Mutating a minibinder against a DUF86 domain-containing protein

The target is a bacterial DUF86 domain-containing protein, with this sequence: MAKKRHLSVEDYLDHIEQAATLATGYVRDMTRRTFLDDRKTQPAVIYNIMIIGEAATQIINEYPDFVAAHPDIPWREMRGIRNRMAHGYYELDLTIIWDTVTTYLDRLILQIASAKNFSSSY

We start from this 67-residue minibinder: SELEELEKKMSPEARKVLAKAKAKTTPDMSAEEARDILFDVIRDMEEAGLSFEEIKQVMYAFILLLQ

The two are predicted to dock like this:
């Protein structure tokens, strides 16, 4: 079994914030239609959403007390986003990806920034 | 290349996942085909138990591959 490296909760939060910022930036001037046809943008957005999901999964597993202290952050939704994308009907999965980026990630960025300020104030 | 330099830094497990993805790509593949390969990469990384750092490396390498 491969040895895994551990990061601090702040490091994982930084990755979530950065990935969400990049994903929203990539689609800022797009419509749903142009996103569904854009070969290069789709993988870049999916990559950043996967980083969000993986980082959230690590926080859930390694820092359960932090998760409990921040119930406003959608931990389970972030972990589950990858599973929704892997449904096997990729057109439907891209619609979910688009909705995630355009509806939820701006709020997530603010939620993560707030949590980082709390954790770093020590 | 940047891709080749990144591959040198990867663990054997991460390189195996990336190599499988590379074998599926073509210069003329559609967005749909690239998307299917990406989801295969995600599944393969989970099955291999890659660390967070390894996941970032493989995913970035795949983006470079599509350029």

Every structure and every effect described here comes from computation, and none has been measured in an experiment.

We begin with F52R, in helix 4 of the binder, which is predicted to impair binding. The phenylalanine lies against the target's L7, Y12, H15, I51, E54 and A55, and with arginine in its place the binder can no longer be positioned reliably. Presumably a pocket with so much nonpolar surface suits an aromatic ring better than a charged group that needs water. The starting design remains our template, the best design so far, on which the next mutation is made.

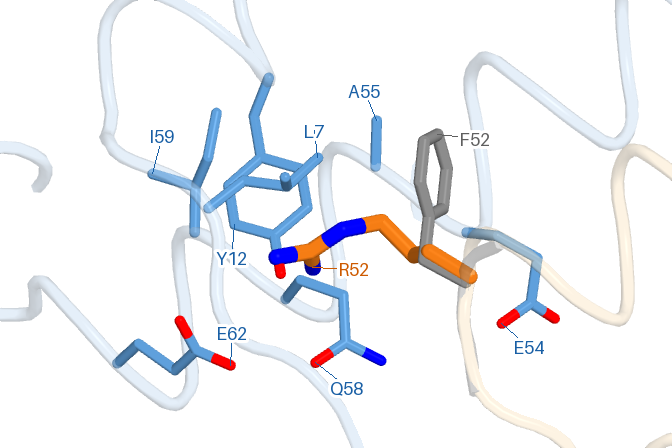
F52R is laid onto the template's pose, with the old side chain in gray, the new one in orange, and target residues including L7, Y12, E54 and A55 in blue. These views use one predicted model apiece and draw its polar contacts as dashes; the text counts only contacts that most of the models share.

Next comes L38A, in helix 3, and predicted affinity is higher. The leucine touches the target's P43 and I46, while the alanine reaches only P43. Elsewhere, the binder's E46 gains contact with the target's H87, and the backbone of the binder's M29 loses its hydrogen bond to the target's R39. One reading is that a smaller side chain lets the helix settle more comfortably. L38A becomes part of the template.

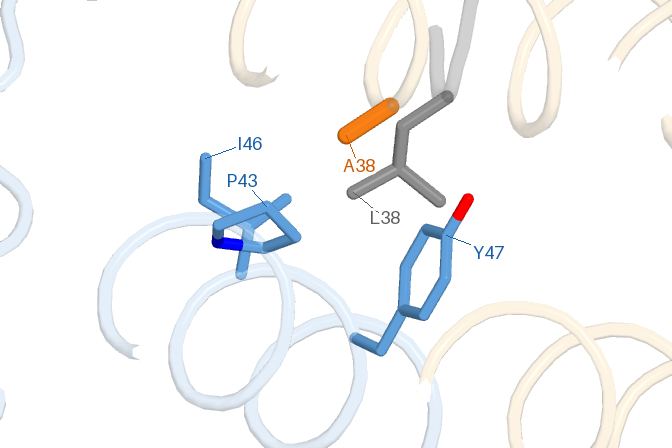
L38A is shown with the target's P43, I46 and Y47.

A turn earlier in the same helix, R35K is predicted to be harmful. Arginine and lysine both rest on the target's L94, and both are positive, so the contacts do not explain the difference. Arginine's broad, flat tip may offer something that lysine's small amino group cannot. The template keeps R35.

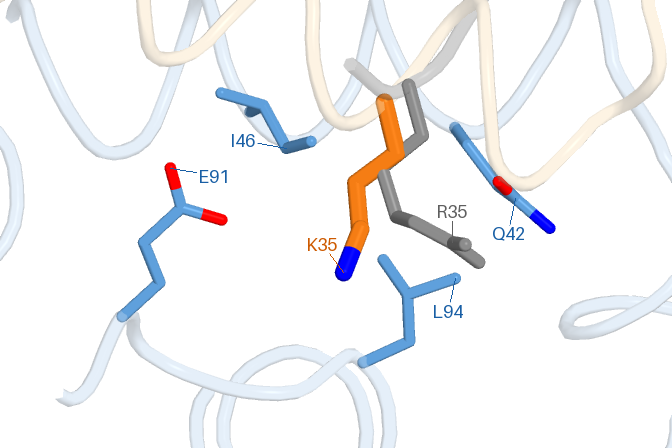
R35K appears beside the target's Q42, I46, E91 and L94.

At the same position, R35I gives a lower predicted affinity than the template. Where the arginine leans on the target's L94, the isoleucine variant has no dependable placement from which to read contacts. Since neither a positive charge nor a hydrophobic side chain is enough, this position seems to favor arginine's particular combination of reach, shape and polarity, and we keep it.

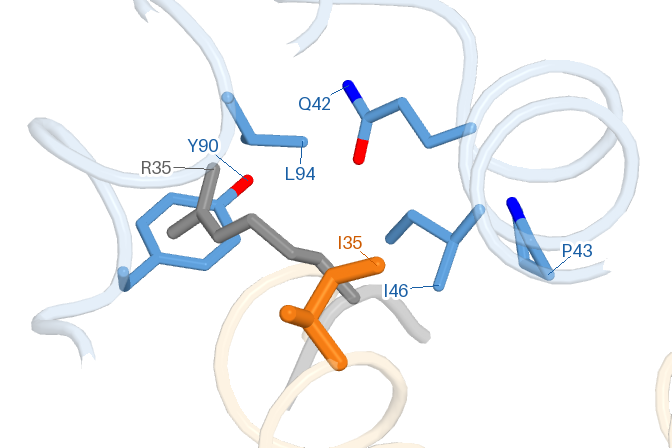
R35I is drawn with the target's Q42, P43, I46, Y90 and L94.

The next trial, F39Q in helix 3, is predicted to impair binding. The phenylalanine sits on a hydrophobic patch formed by the target's I46, M85 and L92. With glutamine the binder adopts a different pose, in which the new side chain touches the target's A86 and hydrogen-bonds to its H87. That polar contact probably cannot repay the loss of a buried ring. F39 stays.

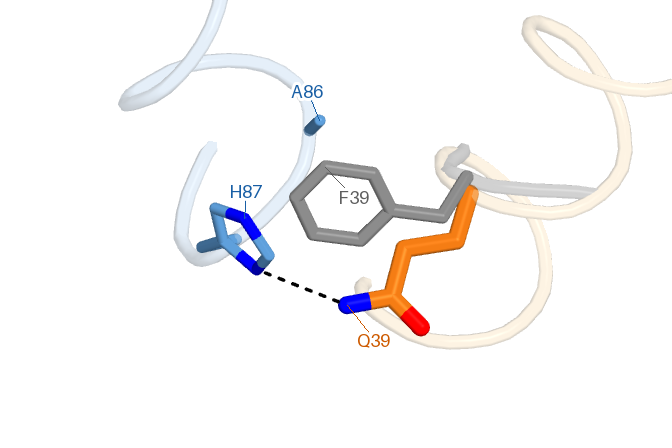
F39Q is shown with the target's A86 and H87, the old binder being laid onto the new pose.

With R43L, further along helix 3, predicted affinity is lower. The arginine only grazes the target's A86 and Y89. Leucine makes fuller contact with Y89, but the binder's E46 loses its contact with the target's H87. The local gain may be outweighed by that loss, or by the cost of a greasy side chain at a partly exposed site. The template is unchanged.

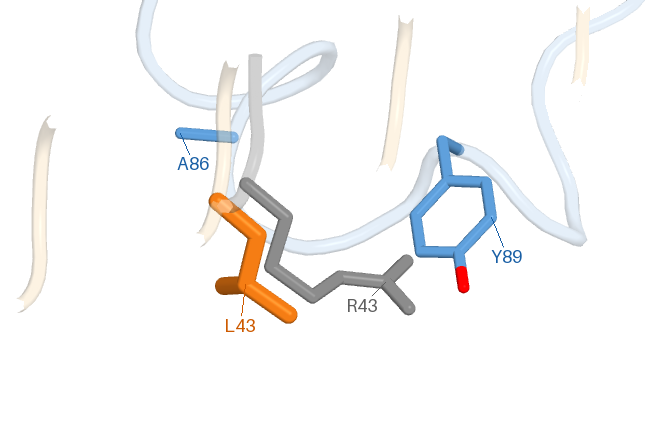
R43L appears next to the target's A86 and Y89.

Over in helix 4, M59A is predicted to improve binding greatly. Methionine and alanine both touch the target's Y47, and the new contacts appear in helix 3. There the binder's R35 hydrogen-bonds to the target's Q42, the backbone of its A38 hydrogen-bonds to the target's Y47, and its M45 meets the target's M50. This suggests that the long methionine acts as a wedge, and that trimming it lets the surfaces close up. We carry M59A forward along with L38A.

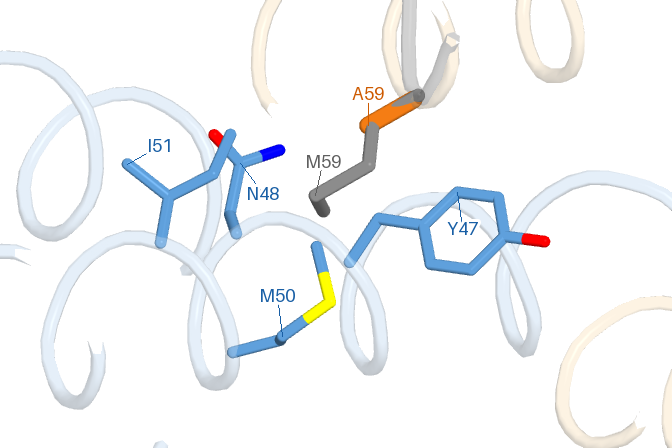
M59A is drawn with the target's Y47, N48, M50 and I51.

On this new template, I55K in helix 4 is predicted to be harmless, with no real gain. The isoleucine contacts the target's M50 and E54. Lysine gives up M50 and forms a salt bridge with that glutamate, but it also comes near the target's positive R82, while the binder's E46 ends up near the target's negative E54. Attraction and repulsion plausibly cancel, and the template retains I55.

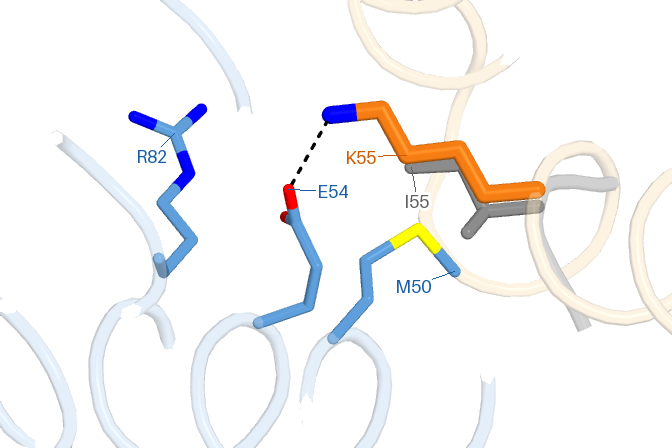
I55K is shown among the target's M50, E54 and R82.

We return to position 52 of helix 4 with F52A, which is predicted to be very harmful. The ring that fits among the target's L7, Y12, H15, I51, E54 and A55 is cut back to a methyl group, and the binder's placement becomes uncertain. Taken with F52R, this points to F52 as an anchor that needs both bulk and nonpolar character, so it stays.

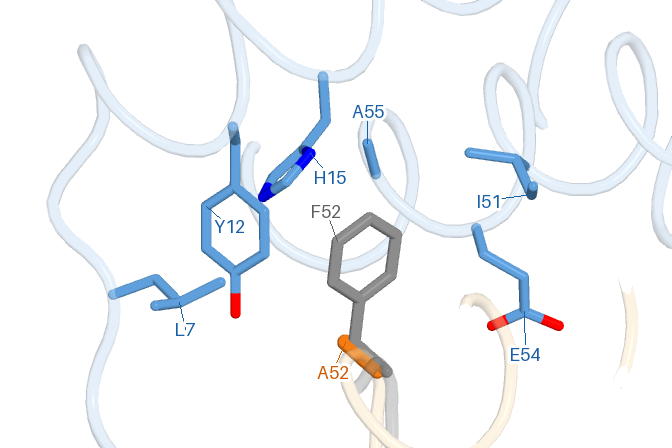
F52A is laid onto the template's pose, with the target's L7, Y12, H15, I51, E54 and A55.

For L50F, in the loop between helices 3 and 4, predicted affinity is far lower. The leucine has no lasting contact with the target, yet the phenylalanine variant cannot be placed with any certainty. No lost contact at this position accounts for that. Perhaps the larger ring disturbs the turn that holds the binding helices in register. We keep the leucine.

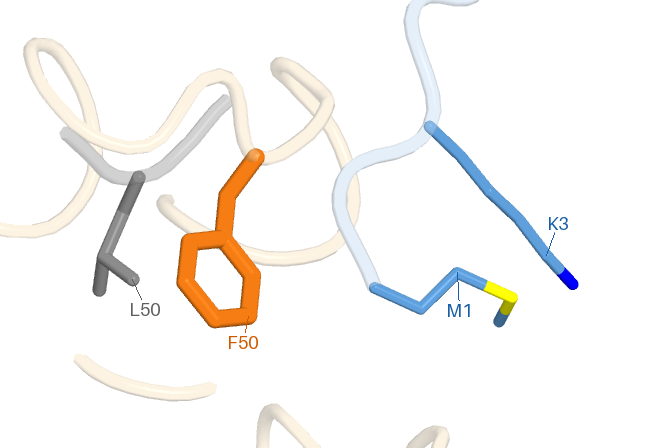
L50F appears with the target's M1 and K3.

The mutation A31R, early in helix 3, is predicted to impair binding severely. Like the alanine, the arginine lies against the target's D37 and R39. The binder's M29 regains its backbone hydrogen bond to the target's R39, but the binder's R35 loses its hydrogen bond to the target's Q42. A long side chain here may nudge this end of the helix out of position, and the template keeps A31.

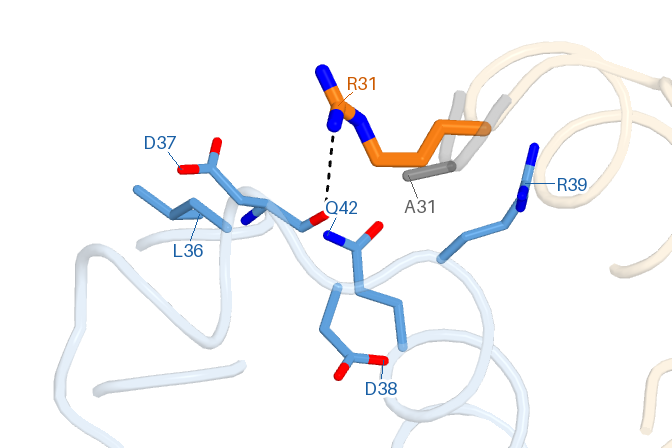
A31R is drawn beside the target's L36, D37, D38, R39 and Q42.

E54D, in the binder's helix 4, leaves predicted affinity about the same. Neither the glutamate nor the aspartate makes a persistent contact with the target. The mutation shortens the side chain and preserves its charge, so the target probably sees little difference. It is not carried forward.

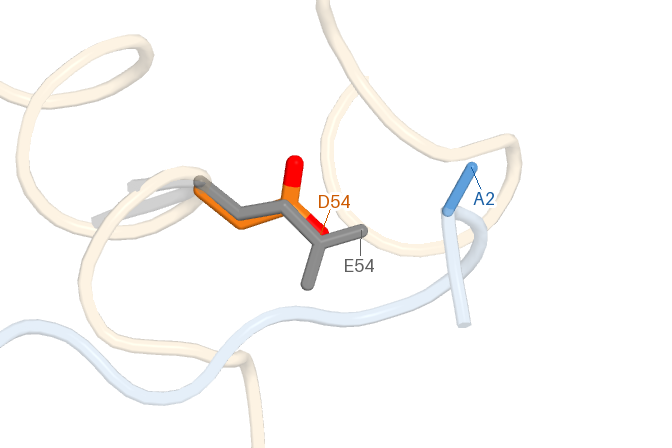
The binder's E54D is shown with the target's A2.

Further along helix 4, Y60K is predicted to have little effect on binding. An aromatic ring gives way to a flexible, charged chain, but neither engages the target consistently. In this template the position seems exposed enough to accept a large change in chemistry. We stay with tyrosine.

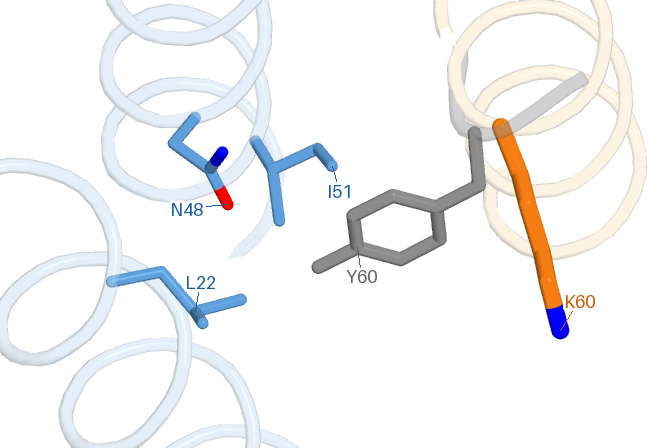
Y60K appears with the target's L22, N48 and I51.

Back in helix 3, A31Q is predicted to be strongly harmful. Glutamine keeps the alanine's contacts with the target's D37 and R39 and adds a hydrogen bond to the backbone of the target's L36. As with A31R, however, the bond between the binder's R35 and the target's Q42 disappears. A charged and a neutral replacement share this loss, which suggests that size is the problem. A31 remains.

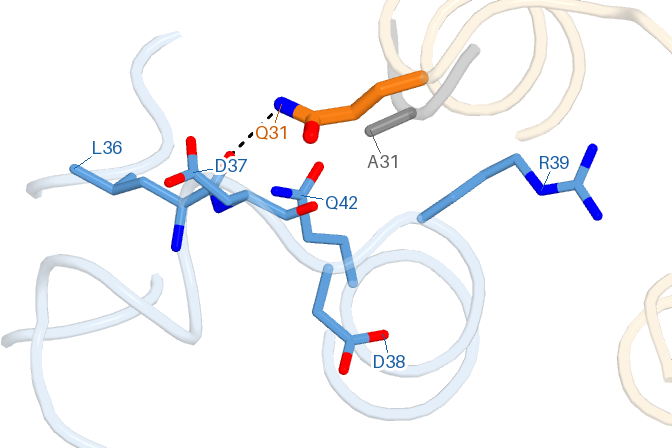
A31Q is shown alongside the target's L36, D37, D38, R39 and Q42.

With Y60F in helix 4, predicted affinity is essentially unchanged. The tyrosine has no regular partner on the target, and the phenylalanine merely brushes the target's I51. The hydroxyl group apparently contributes little in this template, which stays as it is.

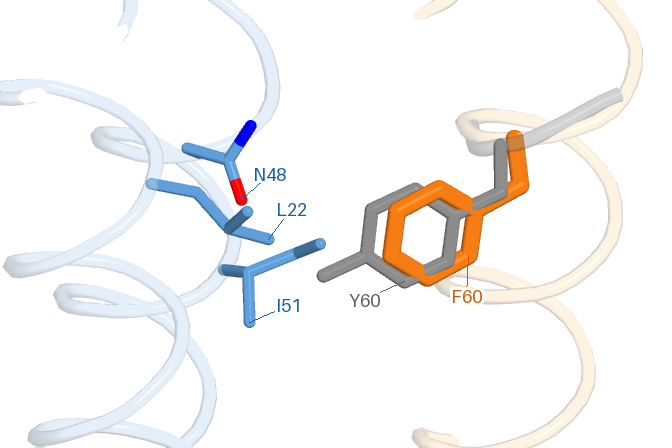
Y60F is drawn with the target's L22, N48 and I51.

Y60P, at the same site, is predicted to impair binding. Unlike the tyrosine, proline touches the target's Y47. The binder also gains a salt bridge from E53 to the target's R5 and a backbone hydrogen bond from L66 to the target's R39. But its A38 loses both packing and a hydrogen bond with Y47, and its F62 leaves the target's P43. Since lysine and phenylalanine are tolerated, the likely cause is distortion of helix 4, as proline lacks the backbone hydrogen a helix relies on. We keep Y60.

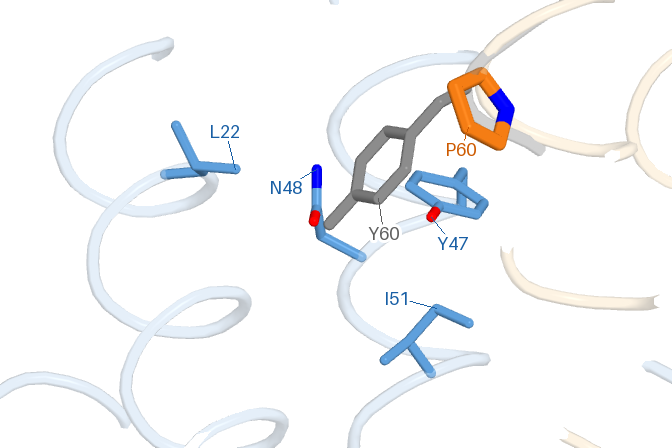
Y60P appears among the target's L22, Y47, N48 and I51.

Now take F62S, also in helix 4, which is predicted to be helpful. The phenylalanine contacts the target's P43 and Y47, whereas serine touches only Y47. The binder's A59 now reaches the target's I51, although the backbone of its A38 loses the hydrogen bond to Y47. Once again, removing bulk from this face may allow a closer fit. F62S joins the template.

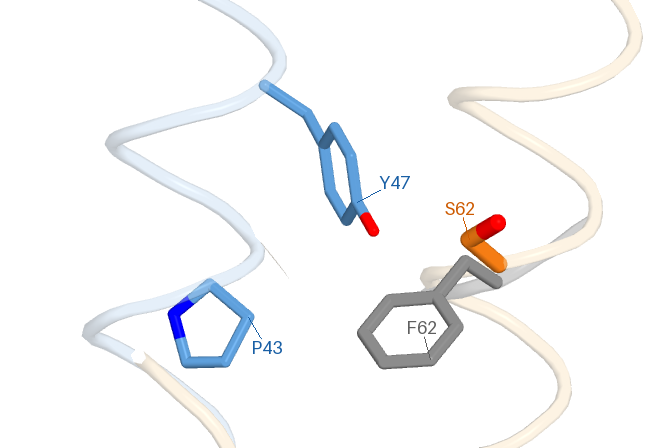
F62S is shown with the target's P43 and Y47.

The best design overall thus carries L38A, M59A and F62S, and its predicted affinity is far higher than that of the starting design. Here is its sequence: SELEELEKKMSPEARKVLAKAKAKTTPDMSAEEARDIAFDVIRDMEEAGLSFEEIKQVAYASILLLQ

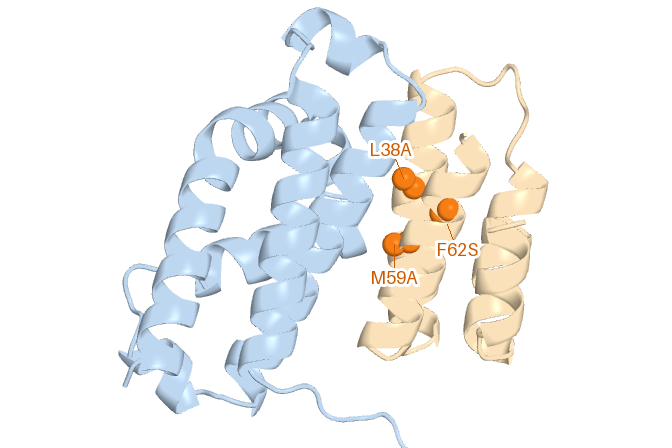
The whole final complex is shown with the target in pale blue, the binder in pale orange, and the side chains changed by L38A, M59A and F62S as orange spheres.

So what does this target want from a binder? The predictions favor a face made of helices 3 and 4, anchored by large nonpolar rings. The binder's F52 fills the pocket around the target's L7, Y12, H15 and I51, and its F39 covers the target's I46 and M85. They also favor arginine at binder position 35, lying on the target's L94 and hydrogen-bonding to its Q42. The binder's I42, I63 and L66 add hydrophobic contact, its E46 pairs with the target's R82, and its K56 hydrogen-bonds to the target's H15, although no trial tests these.

Where the binder faces the target's P43 and Y47, the predictions favor small side chains at positions 38, 59 and 62, and they favor alanine at 31, opposite the target's D37 and R39. Binder positions 54, 55 and 60 look more tolerant, though in the final design Y60 touches the target's L22 and I51 and hydrogen-bonds to its N48, so that tolerance may not carry over.

The things to avoid in the binder, on these predictions, are shrinking F52, making either aromatic anchor polar, replacing R35, and putting a long side chain at 31, leucine at 43, a bulky ring at loop position 50 or proline within helix 4.